# A nanobody against a Selenomonas DUF1659 protein

Target, a DUF1659 domain-containing protein from Selenomonas (possibly one domain of it): MRVNQTTNLRIACVTGYDYDKEVCRNINLKVNPDASDEDLLFAANTIAGLQAFPVHSIDRYDNCDLTE

Starting binder, a nanobody (VHH): EVQLVESGGGLVQPGRSLTLSCAASGFIDDSILLGWYRQAPGKQRELVAAIFKNVPMEIDSVRGRFTISRDNAKNSIYLQMNSLRPEDTALYYCARFDESDSDDRDPDYWGQGTQVTVSS

The site has a strand portion, around target Asn28 to Val31, and a largely hydrophobic helical face that includes Phe42, Ala43, Thr46, Ile47 and Leu50, with acidic Asp39 at one end. The binder's CDR2 reaches both, CDR1 and CDR3 meet the helix, and framework residues add further contacts. Numbering is sequential along each chain and follows no antibody scheme.

All structures and outcomes here are computed rather than measured, with a model scoring each interface. Each mutant is made from the running best and compared with it.

## The target strand and the neighbouring helix

Q: How does E58L+F97V compare with the starting design?

A: It is inferior by the score and is dropped. In CDR2, Leu58 keeps the backbone hydrogen bond that Glu58 makes with target Lys30. In CDR3, Val97 touches target Thr46, as Phe97 does, and also Leu50. Framework Asp60, however, loses its backbone hydrogen bond with target Asn28. Neither substitution can be blamed individually.

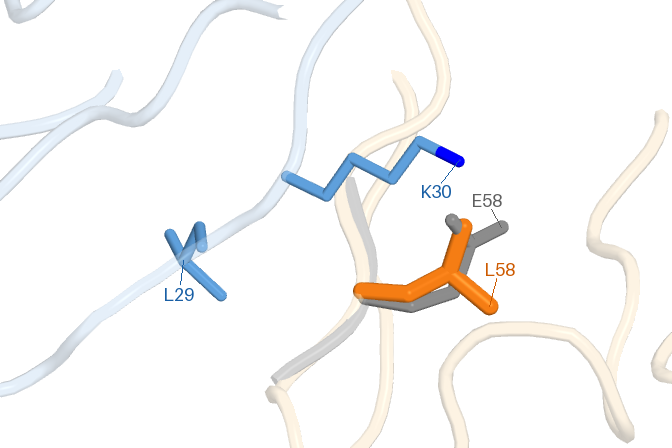
E58L beside target Leu29 and Lys30, with the old side chain gray, the new one orange and target residues blue. In every panel, a dashed line is a polar contact in that particular model; the description keeps to bonds found in a majority of the models.

Q: What does E58Y do on its own?

A: The modelled interaction gets stronger, and this mutant becomes the running best. Tyr58 retains the backbone bond with target Lys30. Binder Asp60 again gives up its bond to target Asn28, but now rests against Lys30 and forms a salt bridge with it. The benefit may therefore be indirect, arising from this neighbouring charge pair.

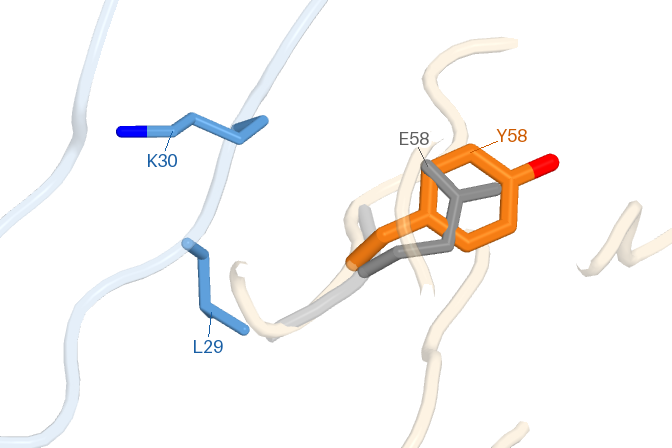
E58Y with target Leu29 and Lys30.

Q: How does L33H+F97M fare?

A: It is far inferior by the score. In the running best, CDR1 Leu33 sits against target Ala43, Thr46 and Ile47, and binder Phe97 also meets Thr46. The mutant cannot be placed reliably on the target. A polar histidine plausibly suits this hydrophobic patch poorly, although replacing the phenyl ring could matter too.

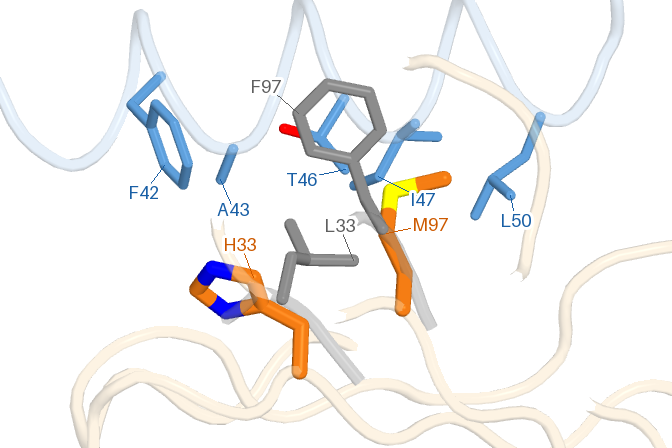
L33H+F97M with target Phe42, Ala43, Thr46, Ile47 and Leu50.

Q: What follows from K53Y in CDR2?

A: The modelled interaction gets much weaker. Binder Lys53 lies against target Asp39 and forms a salt bridge with it, whereas the tyrosine mutant has no dependable binding position. Tyrosine is neutral, so the likely cost is the lost charge pair, perhaps compounded by the ring's bulk.

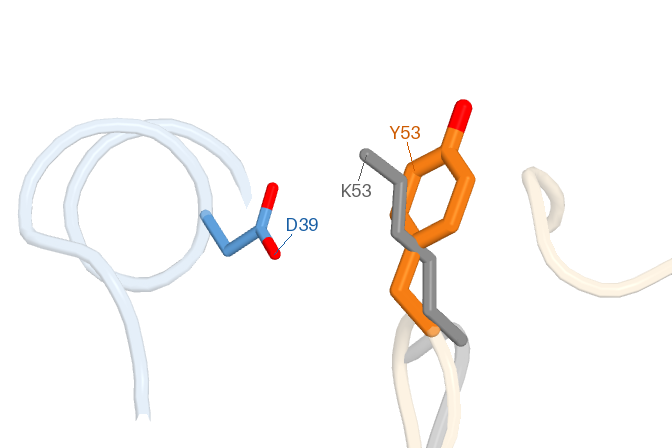
K53Y, overlaid on the earlier design's pose, beside target Asp39.

Q: What is the effect of E99D in CDR3?

A: The score is essentially unchanged, and Glu99 stays. Glutamate rests against target Phe42, while the shorter aspartate only grazes it, and binder Arg105 gains contact with target Ala52. Either these changes offset each other or neither matters much.

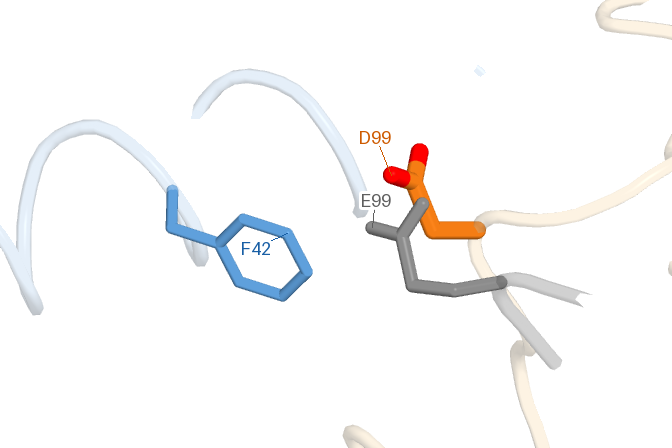
E99D next to target Phe42.

## CDR2 along the strand and adjoining loop

Q: Where does Y58V stand against the running best?

A: It is far inferior by the score. Val58 still makes the backbone bond with target Lys30, but binder Asp60 loses both its packing and its salt bridge with that lysine. This supports the inference that side chain 58 influences how its neighbour meets the target.

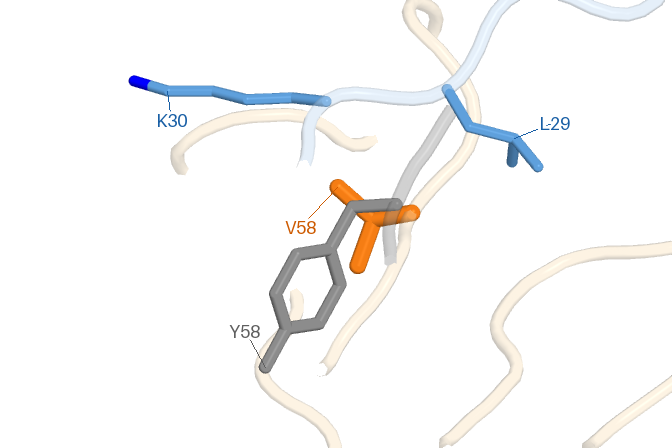
Y58V alongside target Leu29 and Lys30.

Q: What happens with I59Y+R105H?

A: The modelled interaction becomes much weaker, and no trustworthy complex emerges. Beforehand, CDR2 Ile59 only brushes target Asn28 and Leu29, and CDR3 Arg105 has no consistent contact. Tyrosine might crowd the strand, but such sparse contacts do not explain so large a loss.

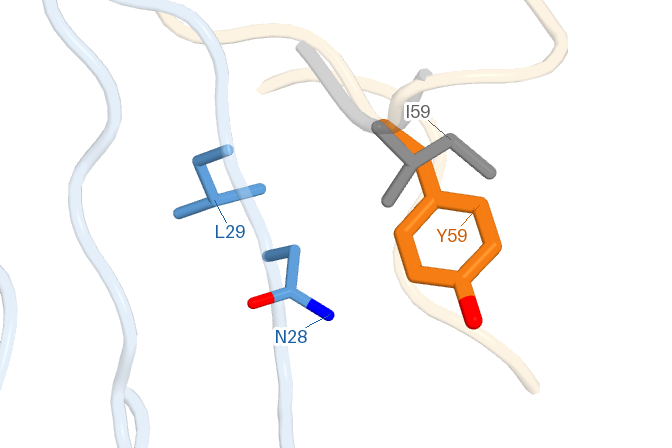
I59Y near target Asn28 and Leu29.

Q: How does the design respond to F52G+Y58Q?

A: By the score it is far inferior, with no reliable placement. Binder Phe52 normally lies against target Asp39 and Phe42, and glycine removes that side chain while making the backbone more flexible. Glutamine also replaces the previously favorable Tyr58 beside target Lys30. Either change could account for the decline.

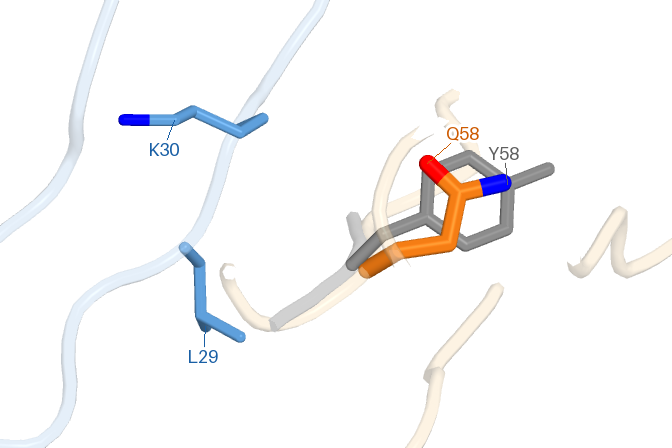
Y58Q, superimposed on the earlier design's pose, with target Leu29 and Lys30.

Q: What does M57Y do in CDR2?

A: It makes the modelled interaction much weaker. Binder Met57 nestles among target Leu29, Val31 and Ala43, where strand meets helix, and with tyrosine the binding position becomes uncertain. A flexible, nonpolar methionine probably fits a space that cannot take a rigid ring tipped with a hydroxyl.

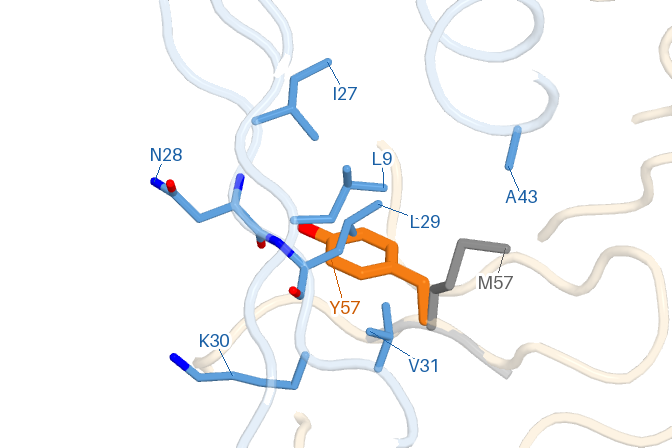
M57Y, overlaid on the earlier design's pose, among target residues including Leu29, Val31 and Ala43.

Q: What comes of N54K+P56L, also in CDR2?

A: The pair is superior by the score, and both substitutions join Tyr58 in the running best. Previously Asn54 has no stable contact and Pro56 only skims target Lys30, Val31 and Asn32. Now Lys54 and Leu56 each make a backbone hydrogen bond to Asn32, in a target loop. Binder Lys53 loses its packing against target Asp39 but keeps the salt bridge. Replacing proline frees the backbone and supplies an amide hydrogen, which may help, though neither substitution is tested alone.

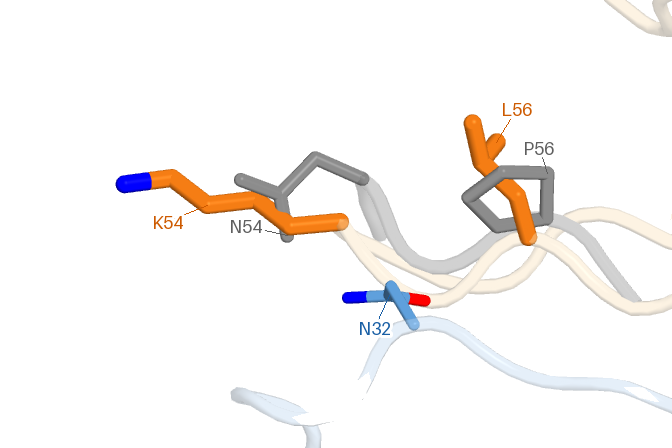
N54K+P56L with target Asn32.

Q: How does M57F+Y58I compare?

A: The modelled interaction is much weaker. Binder Met57's contacts with target Leu29, Val31 and Ala43, and Tyr58's bond with target Lys30, give way to a complex too uncertain to interpret. The mutant echoes two earlier setbacks, a ring at 57 and a beta-branched residue at 58, so both may contribute.

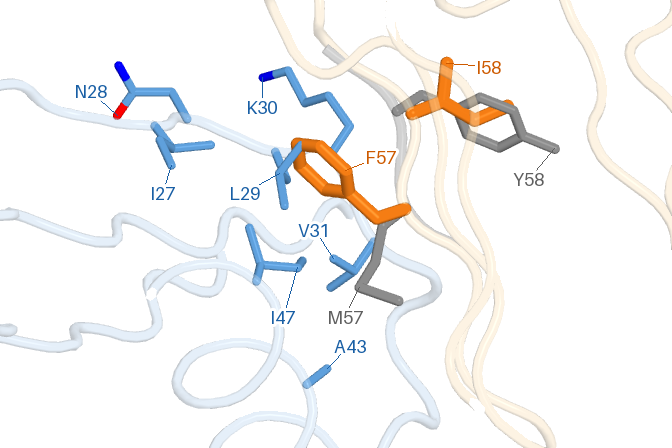
M57F+Y58I, laid onto the earlier design's pose, with target residues including Leu29, Lys30, Val31 and Ala43.

## CDR2 and CDR3 on the helix

Q: What is the outcome of F52Y+Y58A?

A: This mutant is inferior by the score. Tyr52 covers target Asp39 and Phe42 just as Phe52 does, and Ala58 preserves the backbone bond with target Lys30. The contacts leave the decline unexplained, although earlier results make the loss of Tyr58 a reasonable suspect.

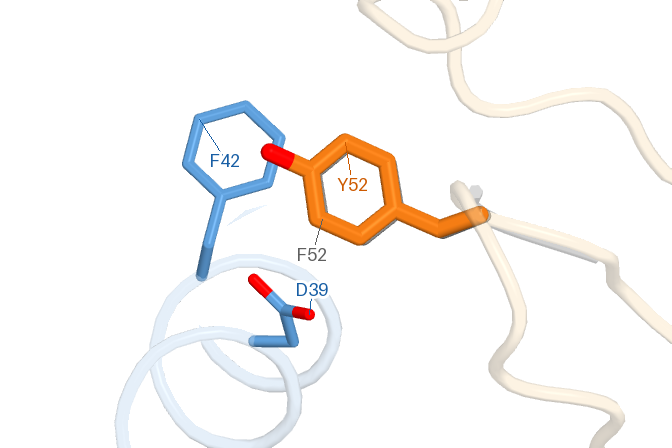
F52Y against target Asp39 and Phe42.

Q: What about F52L+I59T?

A: The modelled interaction gets weaker. Leu52 keeps the contact with target Phe42 but trades Asp39 for Ala43, while Thr59, like isoleucine, only brushes target Asn28 and Leu29. A flat ring at 52 may span this part of the helix better than leucine, but an effect of Thr59 cannot be excluded.

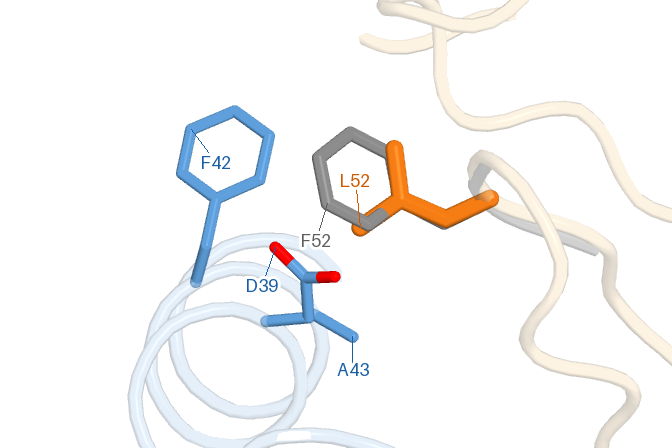
F52L with target Asp39, Phe42 and Ala43.

Q: How does F52Y+R105K fare?

A: It is about level by the score and is not carried forward. Tyr52 retains phenylalanine's contacts with target Asp39 and Phe42. Binder Arg105, which by now rests on target Ala52, becomes a lysine that keeps the charge but only grazes Gly49, Leu50 and Ala52. Both conservative changes appear tolerated, unless their effects cancel.

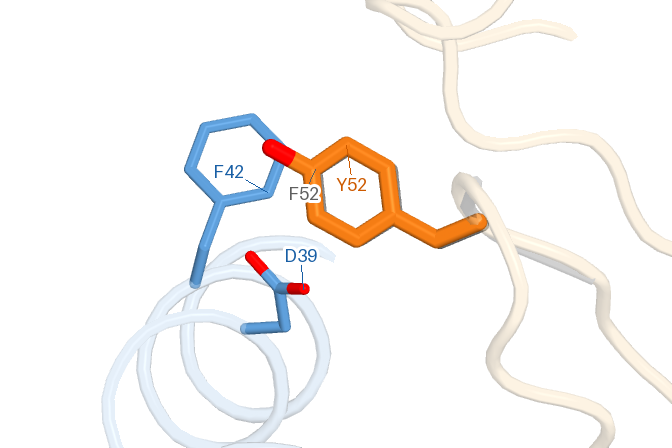
F52Y beside target Asp39 and Phe42.

Q: What does F52Y+S102R do?

A: The modelled interaction gets stronger, and both substitutions enter the running best. Tyr52 again meets target Asp39 and Phe42. Arg102 only just reaches target Leu50, where Ser102 has no lasting contact, but its CDR3 neighbours gain more. Asp103 settles against target Ala52, and Asp104 touches target Gln51 and forms a backbone-to-backbone hydrogen bond with Leu50. Arginine may help arrange this acidic loop against the end of the helix, though the gain belongs to the pair.

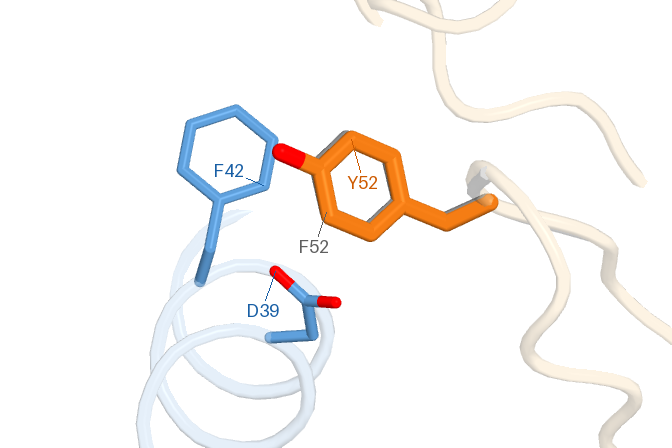
F52Y with target Asp39 and Phe42.

## The strand–helix junction and the interface rim

Q: What results from M57L+E99Y?

A: The mutant is inferior by the score. Leu57 keeps methionine's contacts with target Leu29 and Val31 but misses Ala43, and neither Glu99 nor Tyr99 engages the target steadily at this stage. Binder Leu56 gains a backbone-to-backbone bond with target Asn32, yet binder Leu33 and Phe97 both lose target Ile47, and framework Gln44 loses a hydrogen bond to target Arg25. Leucine's shorter reach may loosen the fit against the helix.

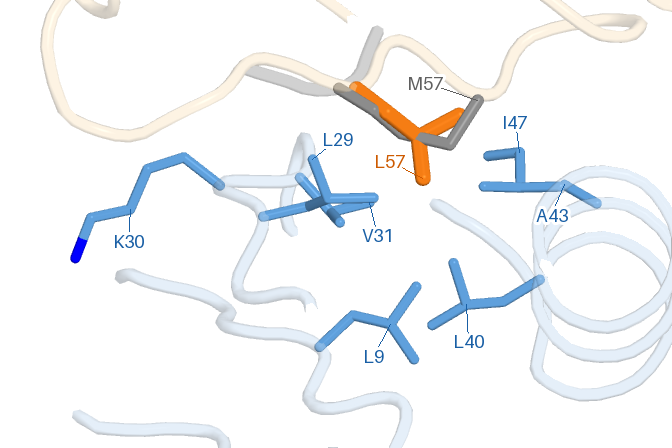
M57L among target residues including Leu29, Val31, Ala43 and Ile47.

Q: How does K53R+D106Q compare with the running best?

A: Its modelled interaction is weaker. Arg53 preserves lysine's salt bridge with target Asp39, and CDR3 position 106 has no consistent contact before or after. The losses lie elsewhere, as binder Phe97, Asp103 and Asp104 stop packing against target Ile47, Ala52 and Leu50, respectively. This suggests a disturbed CDR3, without showing which substitution causes it.

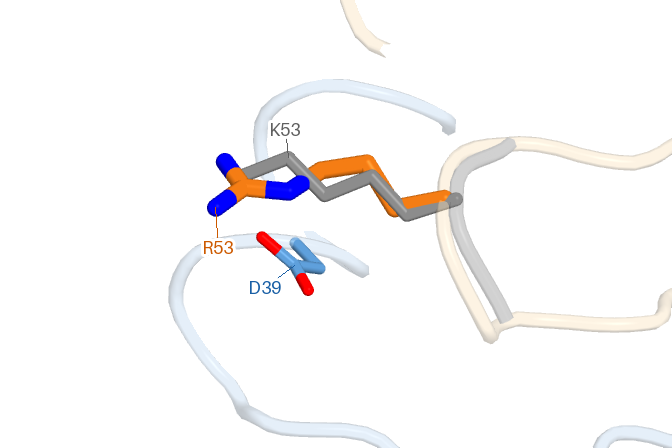
K53R next to target Asp39.

Q: What happens with M57L+D106Q?

A: By the score it is inferior, and the binder shifts on the target. Leu57 again holds target Leu29 and Val31 without Ala43, while position 106 remains unengaged. Binder Tyr52 and Val55 pick up target Ala43 and Leu40, respectively, and Leu56 gains the backbone-to-backbone bond with Asn32. These gains apparently fail to offset the loss of target Ile47 by binder Leu33 and Phe97, and of target Arg25 by binder Gln44.

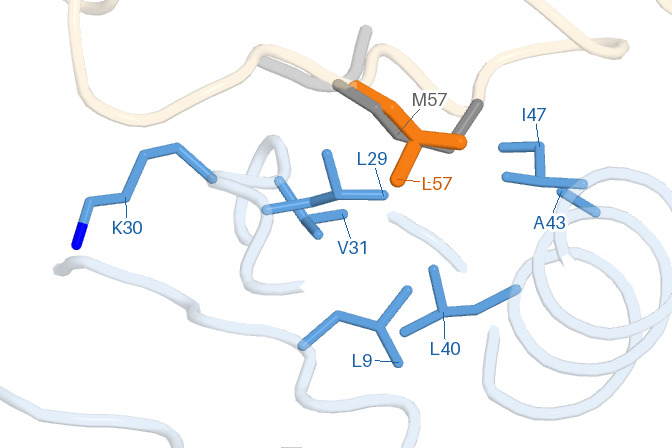
M57L with target residues including Leu29, Val31, Leu40 and Ala43.

Q: What is the effect of D101H+D106Q, both in CDR3?

A: The modelled interaction gets weaker, so the running best stands. Position 101 has no regular contact with either side chain, and Gln106 lightly touches target Gly49 and Leu50, unlike Asp106. Binder Gln44 loses its bond to target Arg25, while binder Phe97 and Asp103 lose target Ile47 and Ala52, respectively. One or both of the replaced aspartates may help shape the loop.

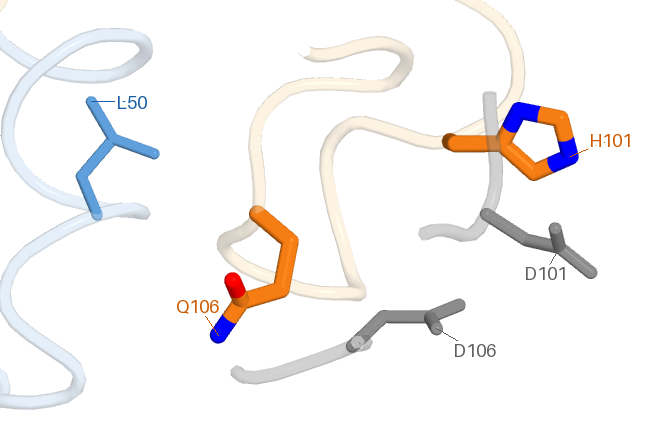
D101H+D106Q near target Leu50, with the old binder laid onto the new pose.

## The whole interface

The overall best design carries F52Y+N54K+P56L+E58Y+S102R. It is far superior to the start by the score, and its interface is predicted with confidence.

Its sequence is: EVQLVESGGGLVQPGRSLTLSCAASGFIDDSILLGWYRQAPGKQRELVAAIYKKVLMYIDSVRGRFTISRDNAKNSIYLQMNSLRPEDTALYYCARFDESDRDDRDPDYWGQGTQVTVSS

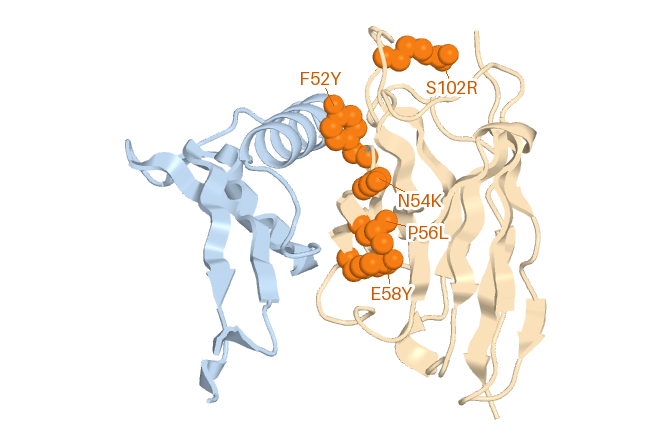
The final complex, with the target pale blue, the binder pale orange and side chains that differ from the start as orange spheres.

On the target helix, the predictions favor a hydrophobic surface built from binder Leu33, Tyr37, Leu47 and Phe97, covering target Ala43, Thr46, Ile47 and Leu50. They also favor phenylalanine or tyrosine at binder position 52, over target Asp39 and Phe42, and lysine at 53 to pair with Asp39. Where helix meets strand, slender, flexible Met57 is the best residue tried.

Along the target strand and loop, the predictions favor backbone hydrogen bonds, from binder Tyr58 to target Lys30 and from binder Lys54 and Leu56 to target Asn32, supported by the salt bridge from binder Asp60 to Lys30. In CDR3, they favor Asp103 and Asp104 lying against target Leu50 to Ala52, an arrangement seen when Arg102 arrives together with Tyr52.

The clearest predicted liabilities are tyrosine at binder position 53 or 57 and valine at 58, each tested alone. Paired substitutions argue, less directly, against histidine at 33, glycine or leucine at 52, phenylalanine or leucine at 57, and replacing Ile59, Phe97 or Asp106. Side chains that make little contact themselves still call for care, since the modelled interaction can weaken through their neighbours.